Client: The target is a DUF965 family protein from Fructilactobacillus fructivorans.

Target sequence: MMEHKQEDVSLFEDKSNLDIHKTLATVYQALIEKGYDPYVQLVGYLTSGDPAYLPKLNNARTLMCHYDREEIIDVLLHSYLKGKTPSMDRTADQ

Starting antibody Fv, numbered sequentially along each chain: VH: EVQLQQSGADLVKPGASVKLSCTASGFTITSKKMHWVKQRPEQGLEWIGRISPRLGIIKYDPKFQGKATITTDTSSNTAYLQLSSLTSEDTAVYYCASTLNPALKFAAYWGQGTSVTVSS VL: DIQMTQSPASLSASVGETVTITCRASGNVYQNLAWYQQKQGKSPQLLVYSDGKLFDGVPSRFSGSGSGTQYSLKINSLQPEDFGSYYCQHHFNYPQTFGGGTKLEIK

Co-folded model of the target and the binder:
């Protein structure tokens, strides 16, 4: 239910021409096509900031470097956690 | 329509401080990053720093550490640049600018600039 | 910190000519480079970002290119409204330094 109610304030833009979700998908696919473990490489990039973890294929390196890593992490956390807290029923929410 | 309206020109004395404002309309500042840029008379552009108002993360060029303080007030939809211990080197036009969205790093929309003159 | 060296510092050209402005970065910026136009007495305006993407409303006579440490802005068939100053800026990491600028004047 929380995933359907997801409102990501950092991503709600009238004029956004770039979609960080599409960028992540492009990078993931490029890593798979180059034969890497995409999670190892993405964790390496996110923790170090070293673009060498990312492939040049499909412009993945350039696309990913558009974003500050803390903003990528913010999006990932919102995408994961908003749909993952069904047992967090707080009466004070109301 | 996206707009950034900056405060009016300031004439200030050496050693004082000044606080410049940049008010956004057409978007909420928590949906962007806000940059500040300096341009001395007949000189090029210098990047001062930027804030991510949603996350509260601020980055400065080391040259402006201790000189510049970037803040925001989300209730007034305004970003601020405070300059301390003013000298003649601080005489410049100061621009604010916003990104297209909170995740992107480059400035896309610019304010009109605020002229600060430090008189000796 | 990455420094941007922009050349030429000034350039005279006629309407209809094609000009190229260059920037050299002191380290790899991975095509995270923007170009801004600043007309006399006005704020900078974004022209090109990233791997040569044109900002909305920018005429196609502007083009950005480059990789690694070498980048160029090309302006085909100059128009009267293209005269002014041009700045490159990298947006790869912090600080996001500008080049020294190029003043493009009508001949």
């Amino acid at each position: 239910m929380m995933e359907h109610k997801q409102e990501d304030v950092s991503l709600f833009e009238d004029k956004s021409n770039l979609d960080i979700h599409k960028t992540l998908a492009t990078v993931y696919q490029a890593l798979i096509e180059k034969g890497y473990d995409p999670y190892v490489q993405l964790v390496g990039y996110l923790t170090s900031g070293d673009p060498a973890y990312l492939p040049k294929l499909n412009n993945a390196r350039t696309l990913m470097c558009h974003y500050d890593r803390e903003e990528i992490i913010d999006v990932l956390l919102h995408s994961y956690l908003k749909g993952k807290t069904p047992s967090m029923d707080r009466t004070a929410d109301q | 329509e996206v707009q950034l309206q900056q405060s009016g020109a300031d004439l200030v004395k050496p050693g004082a401080s000044v606080k410049l404002s940049c008010t956004a309309s057409g978007f909420t500042i928590t949906s962007k990053k806000m940059h500040w840029v300096k341009q001395r008379p007949e000189q090029g552009l210098e990047w001062i720093g930027r804030i991510s108002p949603r996350l509260g993360i601020i980055k400065y060029d080391p040259k402006f550490q201790g000189k510049a303080t970037i803040t925001t007030d989300t209730s007034s939809n305004t970003a601020y640049l405070q300059l301390s211990s003013l000298t003649s080197e601080d005489t410049a036009v100061y621009y604010c600018a916003s990104t297209l969205n909170p995740a992107l790093k480059f400035a896309a929309y610019w304010g009109q600039g605020t002229s600060v003159t430090v008189s000796s | 910190d990455i420094q941007m060296t922009q050349s030429p510092a000034s350039l005279s050209a006629s309407v209809g000519e094609t000009v190229t402005i260059t920037c050299r970065a002191s380290g790899n910026v991975y095509q995270n480079l923007a170009w801004y136009q600043q007309k006399q007495g006005k704020s900078p305006q974004l022209l090109v970002y990233s791997d040569g993407k044109l900002f909305d409303g920018v005429p196609s006579r502007f083009s950005g290119s480059g990789s690694g440490t070498q980048y160029s802005l090309k302006i085909n068939s100059l128009q009267p409204e293209d005269f002014g100053s041009y700045y490159c800026q990298h947006h790869f990491n912090y600080p996001q330094t500008f080049g020294g600028g190029t003043k493009l004047e009508i001949k």

Consultant: All structures and binding effects here are computed predictions, not measurements.

Client: The first variant changes heavy proline 102 to valine, heavy tyrosine 109 to proline and light tyrosine 30 to threonine. Heavy Pro102 grazes target Leu11, Glu13 and Glu71, heavy Tyr109 has no steady contact, and light Tyr30 rests against target Pro51 and Arg61. What's the binding outcome?

Consultant: A large predicted reduction, so the starting design stays. No reliable pose emerges, and no single substitution can be blamed.

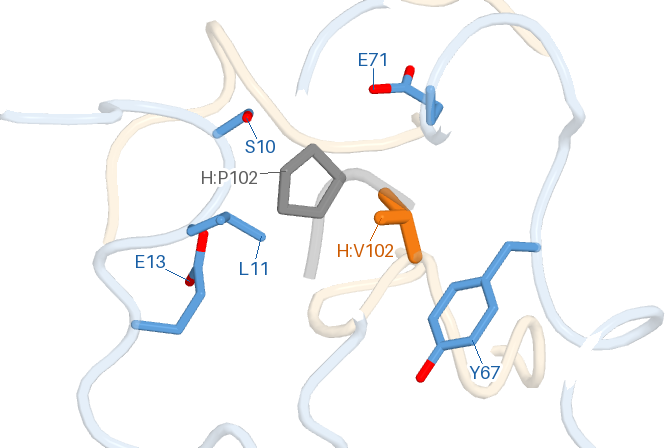
Heavy proline 102 to valine, overlaid on the earlier pose near target Leu11, Glu13 and Glu71, with the old side chain gray, the new orange and the target blue. Only one of the repeated predictions is pictured each time, with dashes for its possible hydrogen bonds; the text counts only contacts that most of the models share.

Client: Heavy Leu55 lies against target Glu70. Does leucine 55 to asparagine improve binding, or is it a liability?

Consultant: Neither; it's predicted to be neutral and isn't kept. The pose shifts, the asparagine only brushes target Glu70, and heavy Ile57 leaves that residue. Heavy Arg54 may compensate by reaching target Asn17 and Glu71.

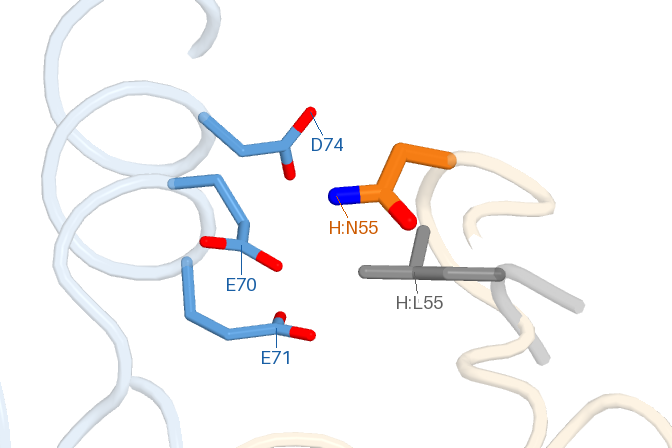
Heavy leucine 55 to asparagine, with target Glu70, Glu71 and Asp74.

Client: Light His91 skims target His66. Does histidine 91 to leucine sacrifice binding strength?

Consultant: No, predicted strength is preserved, though the substitution isn't adopted. Leucine has no lasting contact, and gains elsewhere, including heavy Ala103 against target Ile20, bring no clear benefit.

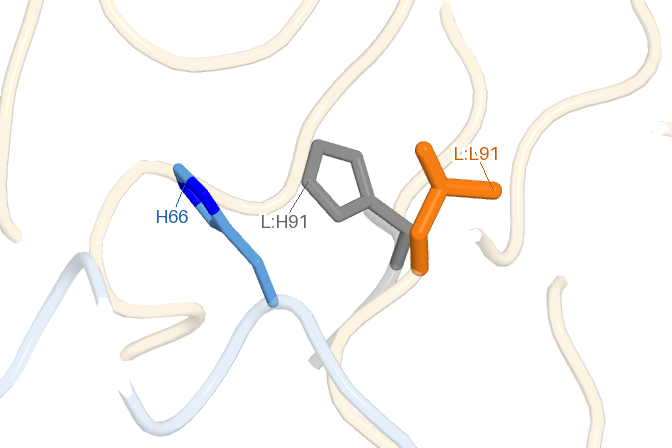
Light histidine 91 to leucine, with target His66.

Client: Next come heavy arginine 54 to threonine, leucine 55 to asparagine and asparagine 101 to leucine. The originals respectively form a salt bridge with target Asp74, touch Glu70 and graze Ser16. Is binding stronger or weaker?

Consultant: Weaker, by prediction, so the starting design stands. Removing a positive charge near acidic residues may hurt, but there is no dependable pose and the substitutions come together.

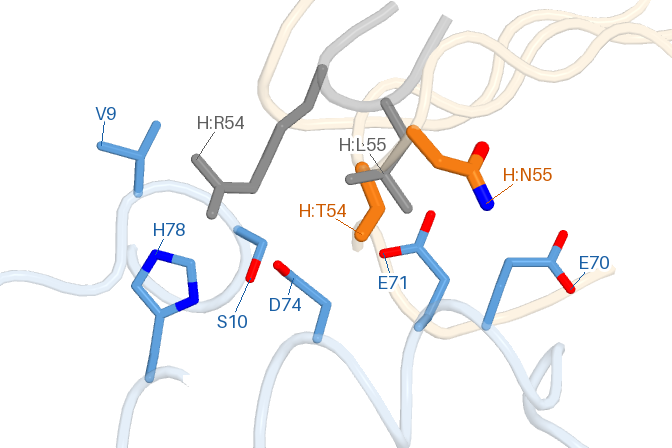
Heavy arginine 54 to threonine and leucine 55 to asparagine, overlaid on the earlier pose near target Glu70, Glu71 and Asp74.

Client: Heavy Pro102 only brushes target Leu11, Glu13 and Glu71. Is proline 102 to serine better, worse or the same as the best design so far?

Consultant: Better in the predictions, and it carries forward. Serine merely grazes target Ser16 and Glu71, so contacts don't explain the gain. Removing proline's ring may let this loop, CDR-H3, settle more comfortably.

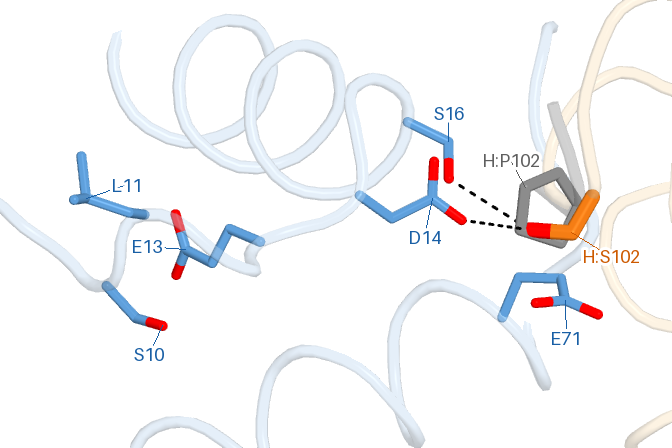
Heavy proline 102 to serine, with target Glu13, Ser16 and Glu71.

Client: Light Tyr94 lies against target Asp68 and hydrogen-bonds to it. Is it true that tyrosine 94 to proline leaves binding unaffected?

Consultant: No, predicted binding drops, so tyrosine stays. Proline makes no steady contact, and heavy Arg50 loses its salt bridge to target Glu70. In this setting, new contacts with target Asp14, Asp19 and Asp74 apparently can't compensate.

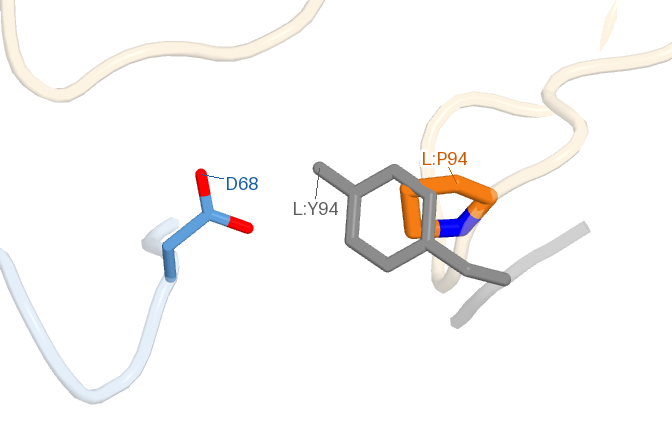
Light tyrosine 94 to proline, with target Asp68.

Client: Heavy Asn101 now rests on target Ser16. What's the outcome of asparagine 101 to threonine?

Consultant: No meaningful shift in predicted binding, so asparagine remains. Threonine, also small and polar, keeps that contact, which may explain the tie. Heavy Ala103 gains contact with target Glu71.

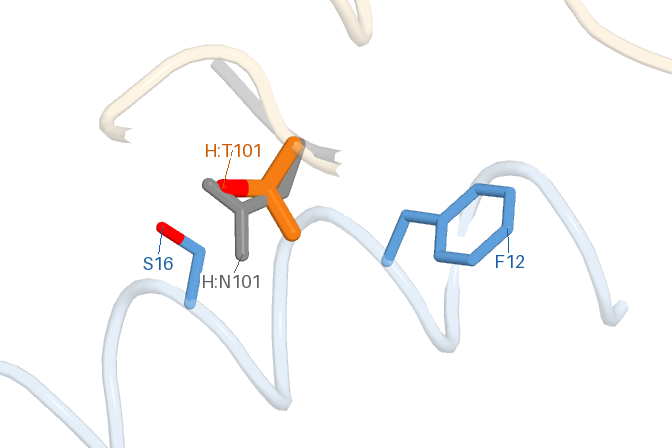
Heavy asparagine 101 to threonine near target Phe12 and Ser16, with the old binder overlaid on the new pose.

Client: Back to light Tyr94, the partner of target Asp68. Does tyrosine 94 to arginine help, or is it a liability?

Consultant: It's a predicted liability and is dropped. Despite its complementary charge, arginine finds no steady partner. Heavy Arg50 again loses target Glu70, and heavy Lys105 loses target His66, so tyrosine may help position its neighbors in this design.

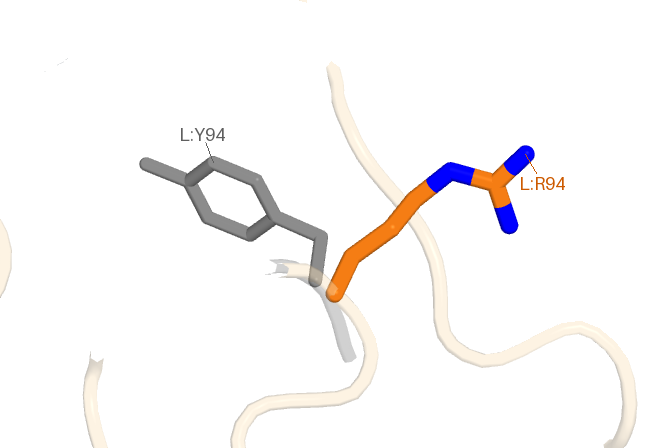
Light tyrosine 94 to arginine, with the old binder overlaid on the new pose.

Client: Now take heavy alanine 107 to leucine, light phenylalanine 92 to leucine and light tyrosine 94 to proline. The alanine has no stable contact, the phenylalanine touches target Pro51 and Cys65, and the tyrosine engages target Asp68. Does this sacrifice strength?

Consultant: No, predicted strength improves, making this the best design so far. Of the new residues, only light Leu92 steadily touches the target, at Cys65. Heavy Ser102 gains a hydrogen bond to target Glu71 as heavy Ser52 loses its own. Heavy Ala103 meets target Glu71 and bonds backbone to backbone with target Asp68. A better-seated CDR-H3 may outweigh the lost tyrosine, but since the proline alone hurts, credit belongs to the combination.

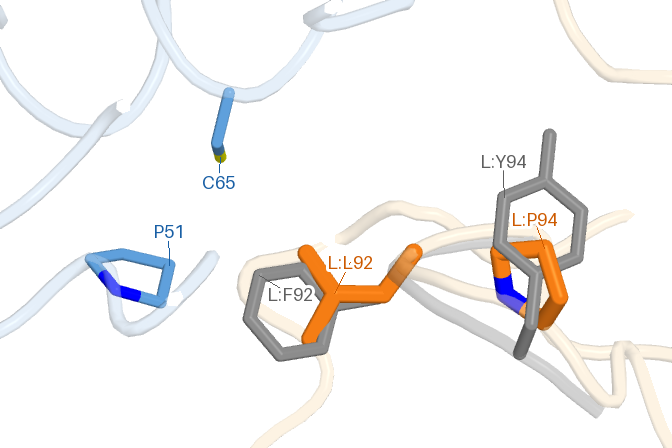
Light phenylalanine 92 to leucine and tyrosine 94 to proline near target Pro51 and Cys65, with the old binder overlaid on the new pose.

Client: Consider heavy asparagine 101 to threonine, heavy alanine 103 to serine and light proline 94 to aspartate. The asparagine hydrogen-bonds to target Ser16, the alanine engages target Asp68 and Glu71, and the proline has no steady partner. Stronger or weaker?

Consultant: Weaker, as modelled, so none is kept. Both new heavy residues hydrogen-bond to target Ser16, but light Asn93 loses its bonds to target Gly49 and Arg69. The aspartate finds no partner and may be unwelcome near an acidic surface, though its effect isn't isolated.

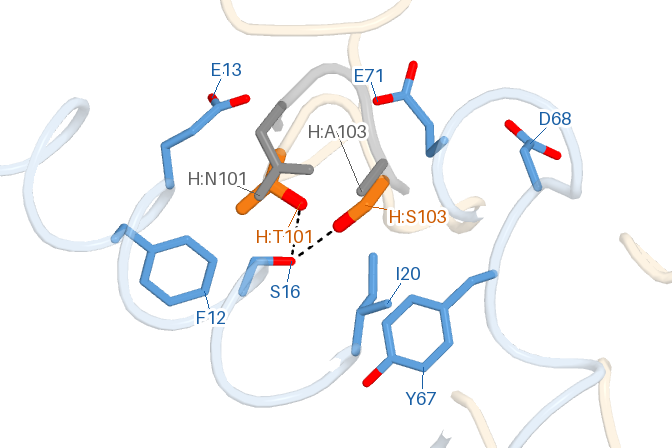
Heavy alanine 103 to serine and asparagine 101 to threonine, with target Phe12, Ser16, Asp68 and Glu71.

Client: Heavy Arg54 forms salt bridges with target Glu71 and Asp74. Is arginine 54 to histidine better, worse or the same?

Consultant: Worse, by prediction, and it's set aside. Histidine hydrogen-bonds to target Glu71, but the salt bridges vanish, probably because it is shorter and mostly uncharged.

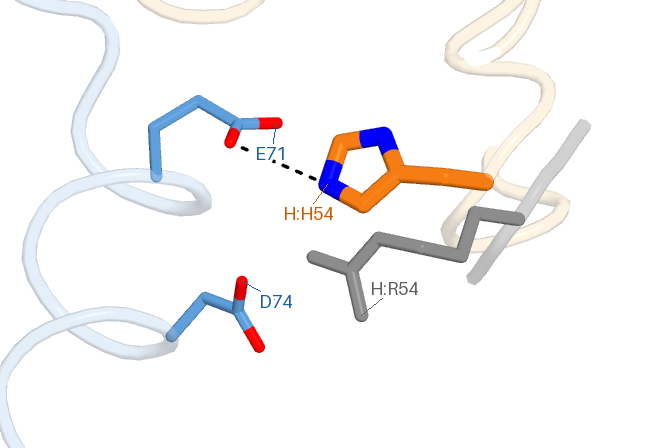
Heavy arginine 54 to histidine, with target Glu71 and Asp74.

Client: Heavy Leu104 sits against target Tyr67. Would leucine 104 to histidine leave binding unaffected?

Consultant: No, predicted binding falls sharply, so leucine stays. Histidine still touches target Tyr67, but hydrogen bonds disappear from heavy Ser102 to target Glu71 and from light Asn93 to target Gly49 and Arg69. A flat, polar ring may fit poorly and unsettle the wider interface.

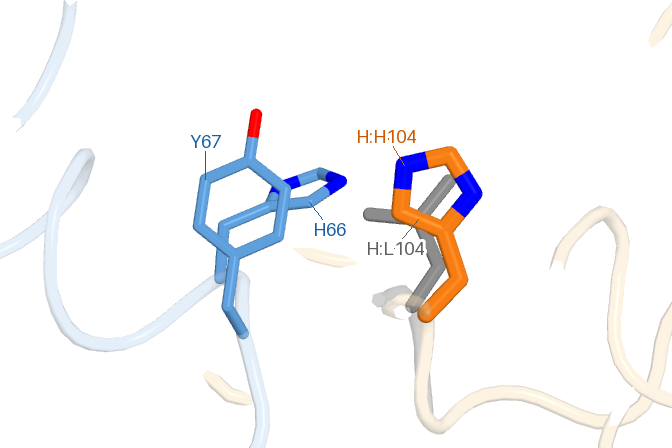
Heavy leucine 104 to histidine near target His66 and Tyr67, with the old binder overlaid on the new pose.

Client: Heavy Arg54 still pairs with target Glu71 and Asp74. What's the outcome of arginine 54 to lysine?

Consultant: A predicted improvement, and it carries forward. Lysine keeps the salt bridges, while heavy Leu55 reaches target Asp74 and heavy Ser102 hydrogen-bonds to target Glu13. The same charge on a slimmer tip may let neighbors approach more closely.

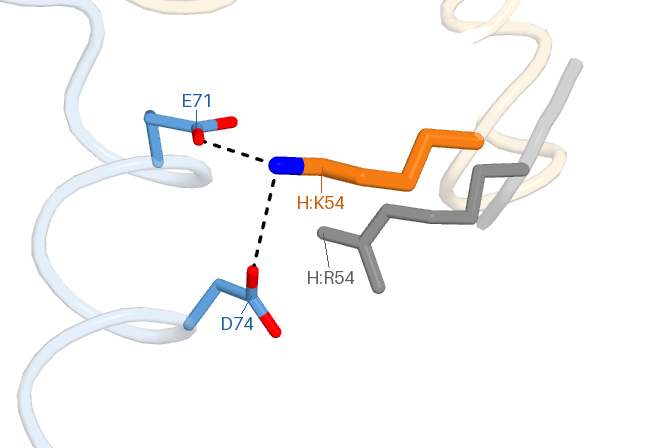
Heavy arginine 54 to lysine, with target Glu71 and Asp74.

Client: Take heavy isoleucine 57 to methionine, heavy alanine 103 to serine and light phenylalanine 55 to glutamine. On the target, the isoleucine touches Glu70, the alanine engages Tyr67, Asp68 and Glu71, and the phenylalanine skims His4. Improvement or liability?

Consultant: A large predicted liability, so all are discarded. Methionine keeps its contact, while glutamine has none. Serine trades target Tyr67 for a hydrogen bond to Ser16, and heavy Ser102 loses target Glu13. Heavy Ser103 appears in both this and an earlier losing variant, making it suspect, but it is never tested alone.

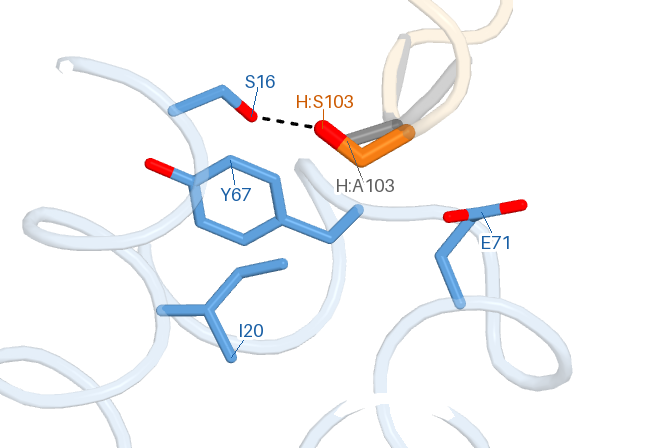
Heavy alanine 103 to serine, with target Ser16, Ile20, Tyr67 and Glu71.

Client: Heavy Ser31 touches target Val9. Does serine 31 to tyrosine sacrifice strength?

Consultant: Yes, predicted strength is lost, so serine stays. Tyrosine lies against target Glu13 instead, and heavy Asn101 loses its hydrogen bond to target Ser16. The bulky ring may nudge that helical stretch away.

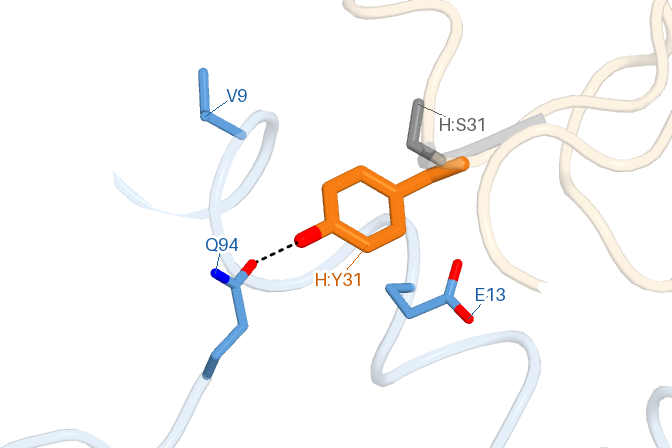
Heavy serine 31 to tyrosine, with target Val9, Glu13 and Gln94.

Client: Which design is best overall?

Consultant: The one with heavy Lys54, Ser102 and Leu107 plus light Leu92 and Pro94. Its predicted binding is far better than the start's, with moderate confidence in the modelled interface.

Final sequence: VH: EVQLQQSGADLVKPGASVKLSCTASGFTITSKKMHWVKQRPEQGLEWIGRISPKLGIIKYDPKFQGKATITTDTSSNTAYLQLSSLTSEDTAVYYCASTLNSALKFLAYWGQGTSVTVSS VL: DIQMTQSPASLSASVGETVTITCRASGNVYQNLAWYQQKQGKSPQLLVYSDGKLFDGVPSRFSGSGSGTQYSLKINSLQPEDFGSYYCQHHLNPPQTFGGGTKLEIK

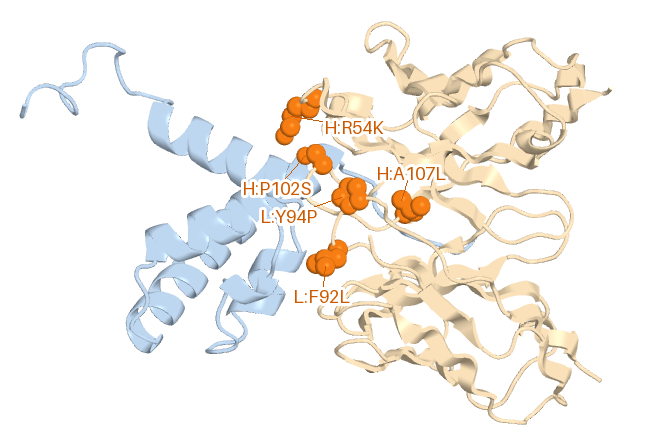
The final complex, with the target pale blue, the binder pale orange and side chains that differ from the start as orange spheres.

Client: What does this target want from a binder?

Consultant: The predictions favor positive charge facing its acidic patch: heavy Lys33 and Arg50 for target Asp68 and Glu70, and heavy Lys54, ahead of arginine, for target Glu71 and Asp74. Hydrophobic heavy Leu55 and Ile57 lie alongside, though position 55 tolerates asparagine.

In the heavy CDR-H3 loop, they favor small polar residues at 101 and 102 for target Ser16, Glu13 and Glu71. Compact Ala103, aliphatic Leu104 and long Lys105 follow, covering target Cys65 through Asp68. Light Tyr30 supplies a ring against target Pro51 and Arg61, while light Ser50 and Asn93 add hydrogen bonds.

They disfavor histidine at heavy 54 or 104, tyrosine at heavy 31 and, less certainly, serine at heavy 103. Replacing light Tyr94 with proline or arginine alone is also disfavored; proline comes out ahead only alongside heavy Leu107 and light Leu92.